The target was the transcription elongation factor GreAB from an unclassified Rhizobium, and the sequence used may represent one domain of it.

Target sequence: MSREYFSQLTTKDVFILTTILERYDNQADAFATLLREKLNHATVYFRDDIPGDVVTLNSRVTYRLNGQIKGPHLVVQCQGEDLPDYALSIHTLCGLSLLGLAEGEKTAIEDNGKRQTIFIEAVEFQPEANLRLREQDAAFSRTQRQAVDPSPQVLKFQPKQKPAIARRPDDDDPGPFAA

The starting site combined a largely nonpolar helical face of the target (Thr11, Val14, Phe15, Thr18, Leu21, Leu39) with a strand carrying Phe46 and an adjacent acidic pair, Asp48 and Asp49. The 66-residue minibinder met it with an N-terminal loop and its first and third helices.

Starting binder: QKYYYFDIKKLIKKLFKALIKRFKRKYKKYNKKIIKKAKKVKYMFENGSDGRKIFRELKRLFRALD

All structures and binding effects described here were computed, not measured. Each design changed the best binder so far, called the reference, and was compared with it.

## Design 1

Leu15Ile and Leu19Thr in helix 1 were combined with Lys59Glu in helix 3. Binder Leu15 and Lys59 had packed against target Phe15, while Leu19 had grazed target Phe46. Predicted affinity was far lower, and no reliable binding arrangement emerged. The β-branched replacements may have weakened the helix, but no single change could be blamed.

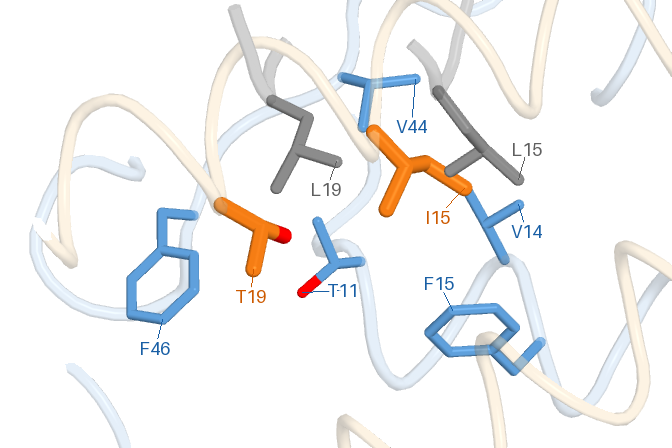
Leu15Ile and Leu19Thr near target Val14, Phe15 and Phe46, with old side chains in gray, new ones in orange and target residues in blue. These views use one predicted model apiece and draw its polar contacts as dashes; the text counts only contacts that most of the models share.

## Design 2

The changes were Arg25Glu, Leu58Tyr and Leu65Glu. Binder Arg25 had formed a salt bridge with target Asp49, Leu58 had brushed target Phe15, and Leu65 had rested on target Phe46. The result was a large predicted loss. The binder shifted and Glu25 found no stable partner. Tyr58 packed on target Phe15, but binder Phe62 lost that residue and target Thr11. Glu65 stayed against target Phe46, where a charge was plausibly costly.

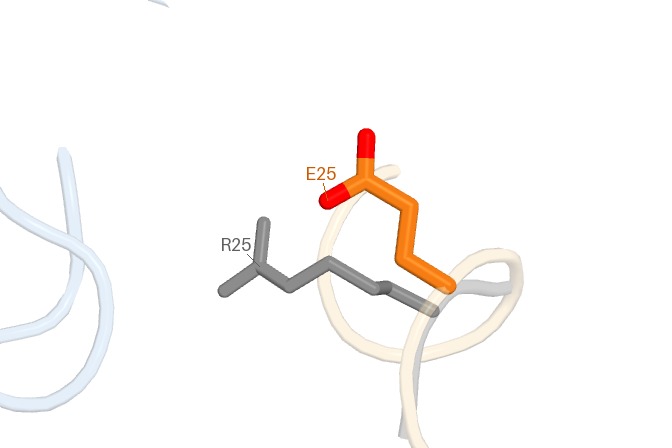
Arg25Glu, with the old binder overlaid on the new pose and no target residue near enough to show.

## Design 3

Lys2Pro, Arg25Lys and Leu58Lys altered a loop residue with no consistent target contact, the salt bridge to target Asp49, and a light contact with target Phe15, respectively. Together they were predicted to diminish binding sharply. The complex could not be modelled with confidence. Position 25 kept its charge, so replacing the nonpolar Leu58 was a reasonable but untested suspect.

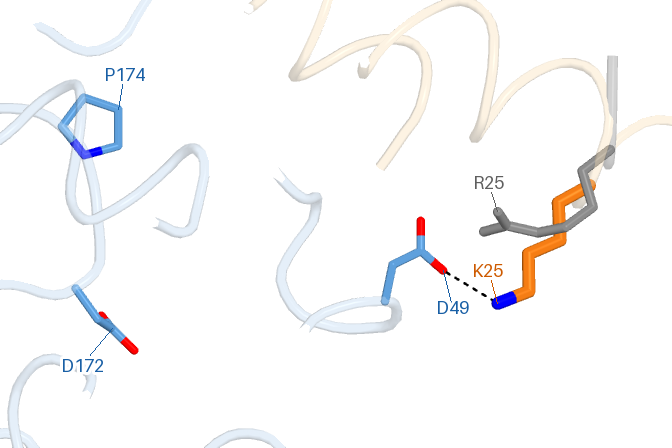
Arg25Lys near target Asp49, Asp172 and Pro174.

## Design 4

This design carried Arg22Glu, Lys26Arg and Lys28Leu in helix 1. Binder Arg22 had packed on target Phe46 and paired with Asp48 and Asp49, Lys26 had paired with target Asp48, and Lys28 had no regular partner. Predicted affinity was essentially unchanged. Glu22 still packed on target Phe46 but lay near both aspartates, Arg26 approached the like-charged target Arg47, and Leu28 remained uninvolved. New packing on target Thr11, Val14 and Val44 may have offset the repulsion.

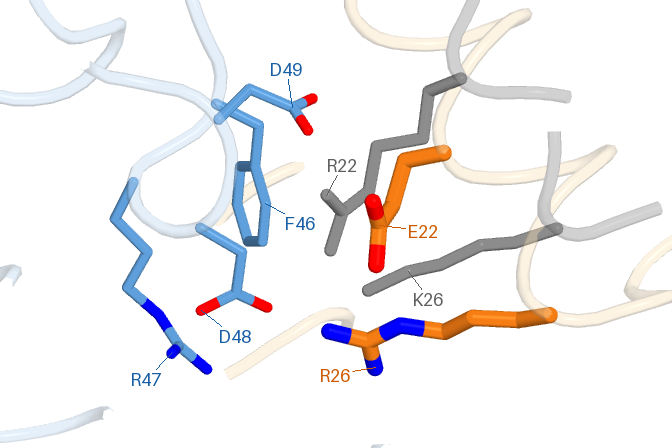
Arg22Glu and Lys26Arg beside target Phe46, Arg47, Asp48 and Asp49.

## Design 5

Asp7Ala, Arg22Tyr and Lys59Glu were introduced together. Binder Asp7 had lightly touched target Asn40, Arg22 had engaged target Phe46 and the acidic pair, and Lys59 had lain on target Phe15. The combination was expected to hurt binding severely. In a shifted pose, Ala7 skimmed target Leu21, Glu59 remained on target Phe15, and Tyr22 kept only the packing on target Phe46. Added contacts from the binder's N-terminal loop apparently did not compensate, although the cause was not isolated.

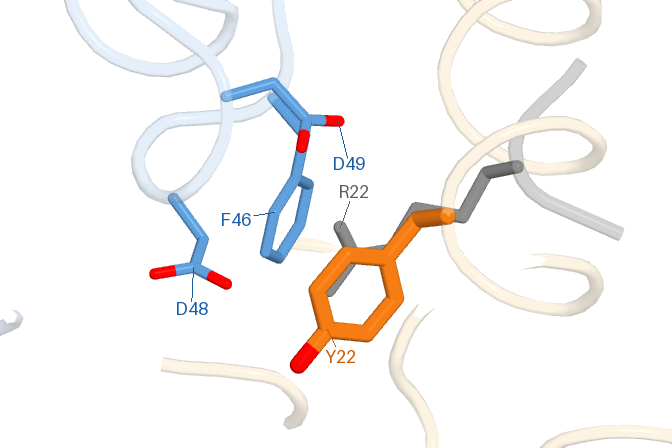
Arg22Tyr beside target Phe46, Asp48 and Asp49.

## Design 6

Arg25His alone replaced a residue salt-bridged to target Asp49. Predicted binding stayed about level. The pose moved and His25 made no lasting contact, suggesting that this salt bridge was dispensable and that its loss alone would not explain designs 2 and 3.

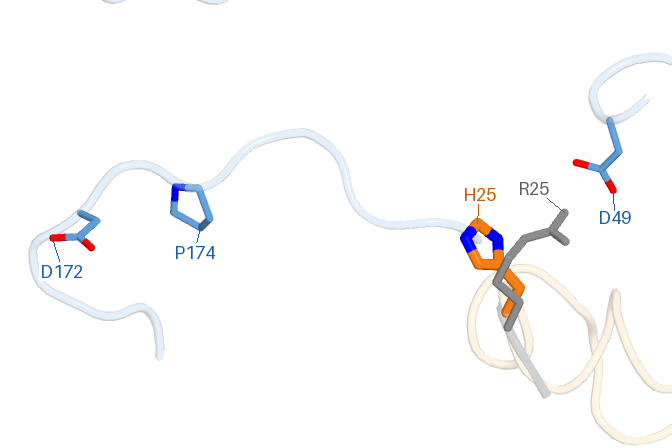
Arg25His near target Asp49, Asp172 and Pro174.

## Design 7

Leu65Ile changed the shape of a helix 3 side chain resting on target Phe46. No appreciable effect on binding was predicted. Ile65 preserved the contact, consistent with a position that accepted either branched hydrocarbon.

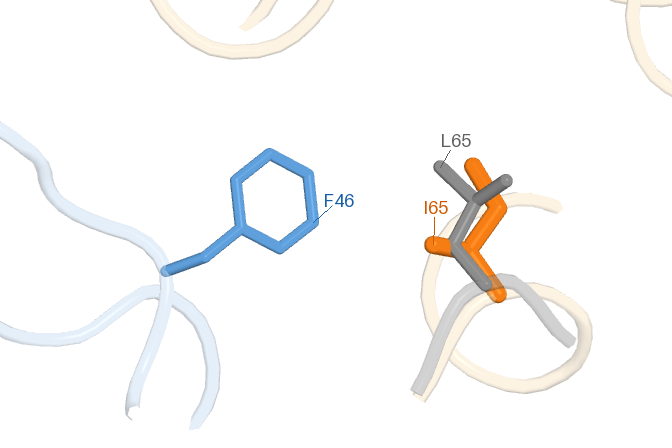
Leu65Ile against target Phe46.

## Design 8

Phe6Ile, Lys59Glu and Phe62Leu came next. Binder Phe6 had packed on target Leu21, Arg36 and Leu39, Lys59 on target Phe15, and Phe62 on target Thr11, Phe15 and Phe46. Predicted affinity was lower. All three replacements kept the same partners, and some packing appeared elsewhere, while binder Arg22 lost its salt bridge to target Asp49. Smaller side chains may have covered the surface less fully than the two rings, though Glu59 could also have contributed.

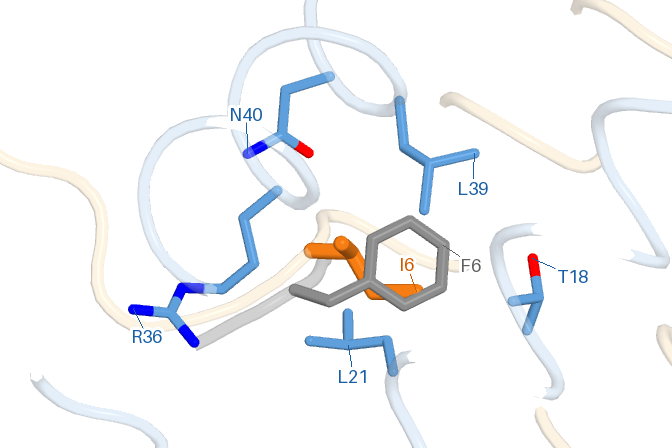
Phe6Ile among target Thr18, Leu21, Arg36, Leu39 and Asn40.

## Design 9

Leu65Asp introduced a short acidic side chain where leucine had contacted target Phe46. It was predicted to diminish binding greatly. Asp65 remained against the ring, and binder Leu19 now packed there too. Shielding a carboxylate from water beside a nonpolar surface was the likely cost, in keeping with the tolerated isoleucine and the predicted loss in the design containing Glu65.

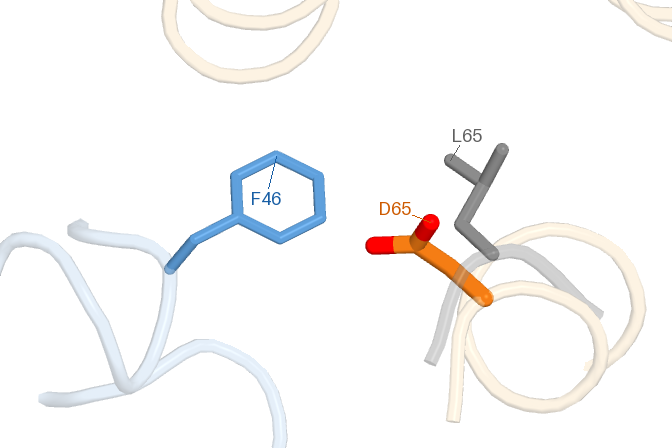
Leu65Asp at target Phe46, with the old binder overlaid on the new pose.

## Design 10

Arg22Gln removed the charge from the residue that had packed on target Phe46 and paired with Asp48 and Asp49. This gave a predicted gain, and the design became the reference. Gln22 retained the packing and hydrogen-bonded to target Asp48. Binder Phe6, Lys14 and Leu15 added contacts with target Thr18, Val44 and Thr11, respectively. The compact, neutral amide may have let helix 1 settle better while avoiding the repulsion seen with glutamate.

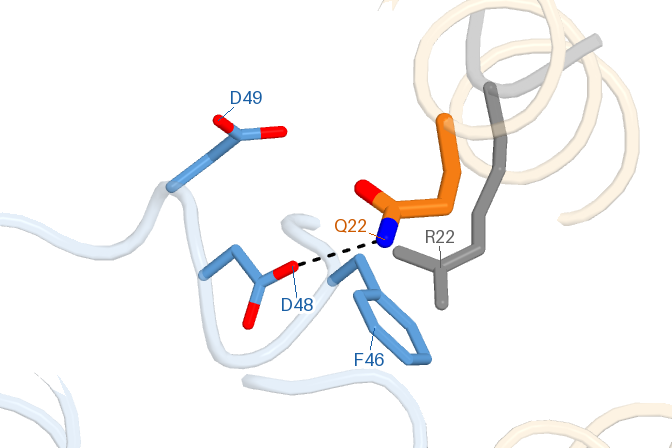
Arg22Gln beside target Phe46, Asp48 and Asp49.

## Design 11

Gln22His placed a ring where glutamine had touched target Phe46 and hydrogen-bonded to Asp48. The change was expected to hurt binding. His22 kept the packing but not the hydrogen bond, the pose shifted, and binder Leu58 left target Phe15. Like tyrosine earlier, the rigid ring seemed less able than glutamine to serve both partners.

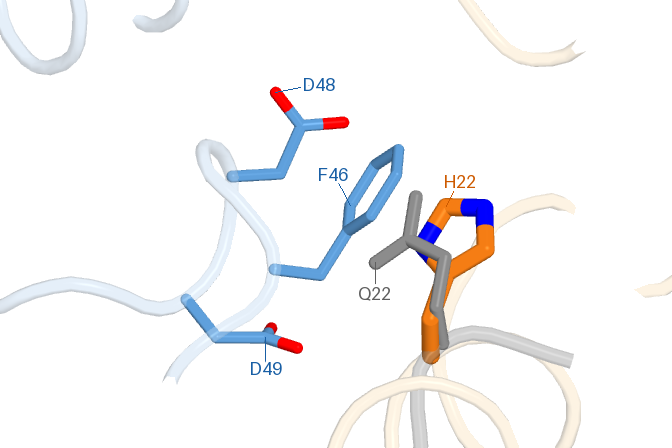
Gln22His near target Phe46, Asp48 and Asp49, with the old binder overlaid on the new pose.

## Design 12

Phe55Tyr added a hydroxyl to the helix 3 ring packed on target Phe15 and Thr18. A large predicted loss followed. Tyr55 kept both contacts and hydrogen-bonded to target Thr18, but the binder moved. Binder Tyr4 lost its backbone hydrogen bond to target Arg36, Phe6 left target Thr18, and Arg25 parted from target Asp49. Accommodating the hydroxyl probably cost more than the new bond returned.

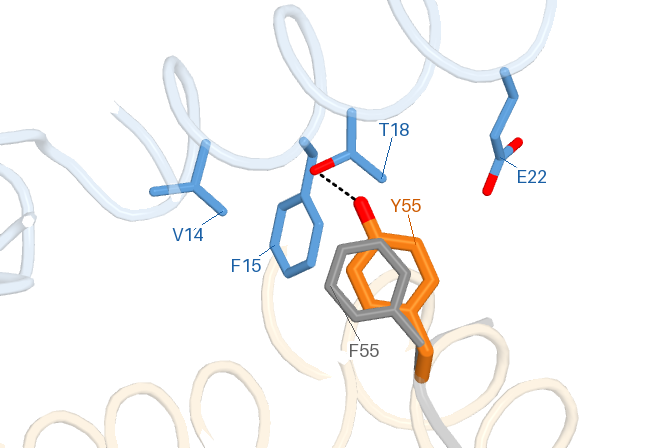
Phe55Tyr near target Val14, Phe15, Thr18 and Glu22, with the old binder overlaid on the new pose.

## Design 13

Phe62Tyr made the same substitution at the ring spanning target Thr11, Phe15 and Phe46. Predicted affinity was much lower. Tyr62 retained all three partners, while binder Leu15 gained target Val14 and Phe6 lost target Thr18. These small differences did not explain the size of the effect, but a hydroxyl without a hydrogen-bond partner in the target may have been unfavorable.

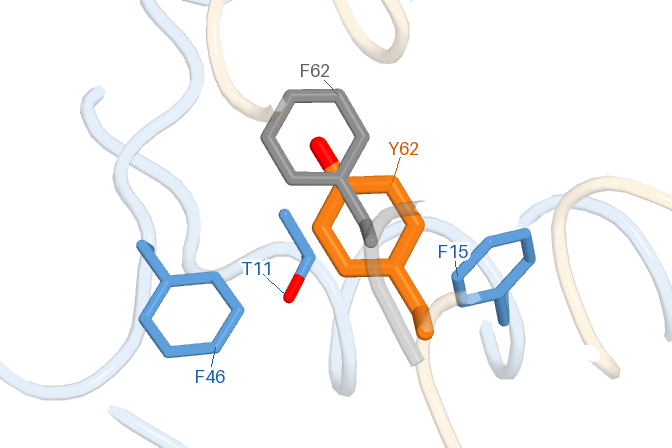
Phe62Tyr among target Thr11, Phe15 and Phe46.

## Design 14

Phe6Tyr, Leu11Ile and Tyr30Trp were combined. Binder Phe6 had packed on target Thr18, Leu21, Arg36 and Leu39, Leu11 on target Val14, and Tyr30 only marginally on target Phe46. The set was predicted to diminish binding. Neither Tyr6 nor Trp30 held a target contact, and Ile11 touched only lightly. Backbone hydrogen bonds from binder Tyr5 and Asp7 to target Asn40 disappeared, as did the bond from Gln22 to target Asp48. A loosened N-terminal loop was a plausible cause, though it could not be assigned to one change.

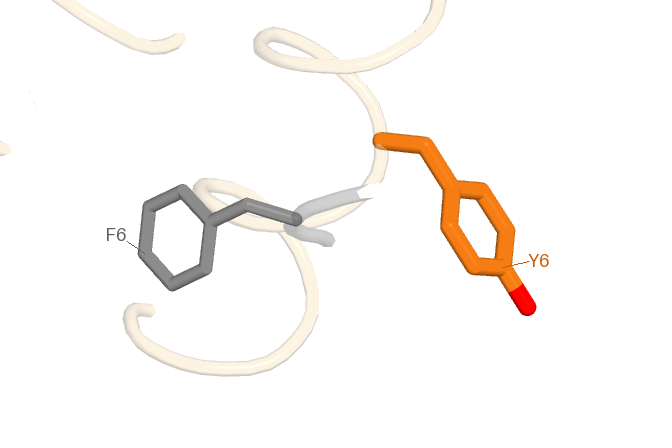
Phe6Tyr, with the old binder overlaid on the new pose and no target residue within range.

## Design 15

Gln1Ser at the N-terminus accompanied Lys42Arg and Phe45Tyr in helix 2. None of the old residues had made persistent target contacts. The changes were predicted to boost binding, and this design became the reference. In a shifted pose, Arg42 packed on Pro176 and Phe177 of the target's C-terminal tail and hydrogen-bonded to the Pro176 backbone. Binder Leu19 and Phe23 also engaged the tail, while Ser1 and Tyr45 stayed out of contact. This added surface probably outweighed the loss of backbone hydrogen bonds to target Arg36 and Asn40 and of packing by binder Leu58. Arg42 was the most direct participant but was not tested alone.

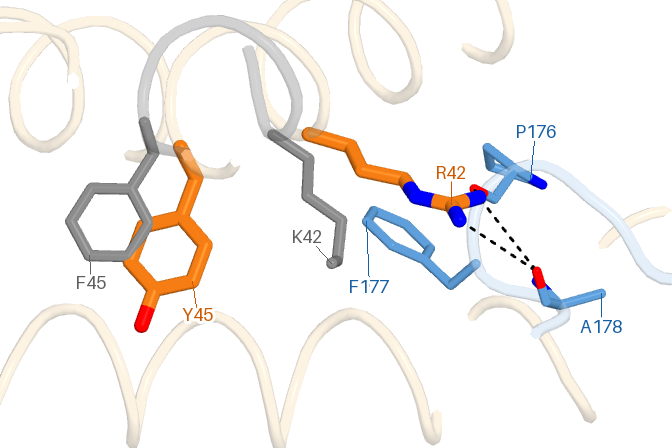
Lys42Arg and Phe45Tyr near target Pro176, Phe177 and Ala178, with the old binder overlaid on the new pose.

## Final binder

Design 15 was the best overall, carrying Gln1Ser, Arg22Gln, Lys42Arg and Phe45Tyr. Its predicted affinity was far higher than that of the starting binder, and its interface was modelled with confidence.

Final sequence: SKYYYFDIKKLIKKLFKALIKQFKRKYKKYNKKIIKKAKKVRYMYENGSDGRKIFRELKRLFRALD

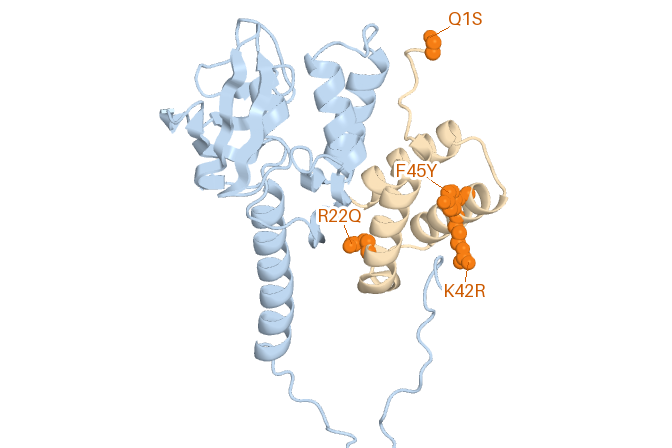
The final complex, with the target in pale blue, the binder in pale orange and side chains that differ from the start as orange spheres.

## What the predictions favored

The predictions favored nonpolar coverage of target Thr11, Val14, Phe15, Thr18 and Phe46. Binder Leu11 and Leu15 supplied part of it, together with phenylalanine at 55 and 62 and leucine or isoleucine at 65. At binder position 22, glutamine was preferred, packing on target Phe46 while hydrogen-bonding to Asp48. Binder Arg25, Lys26 and Asp66 formed salt bridges with the target's Arg47–Asp49 segment, although Arg25 had proved replaceable in the starting binder.

The best model also held the target's tail. Binder Phe16, Leu19, Ile20, Phe23 and Ala38 gathered around target Pro176 and Phe177, while Arg42 and Tyr27 hydrogen-bonded to target Pro176 and Asp173, respectively.

The clearest predicted liabilities were tyrosine at binder positions 55 or 62, aspartate at 65, and histidine in place of Gln22. Lys59Glu and replacements of Phe6 or Leu58 appeared only in combinations with lower predicted affinity, so they warranted caution without being individually implicated.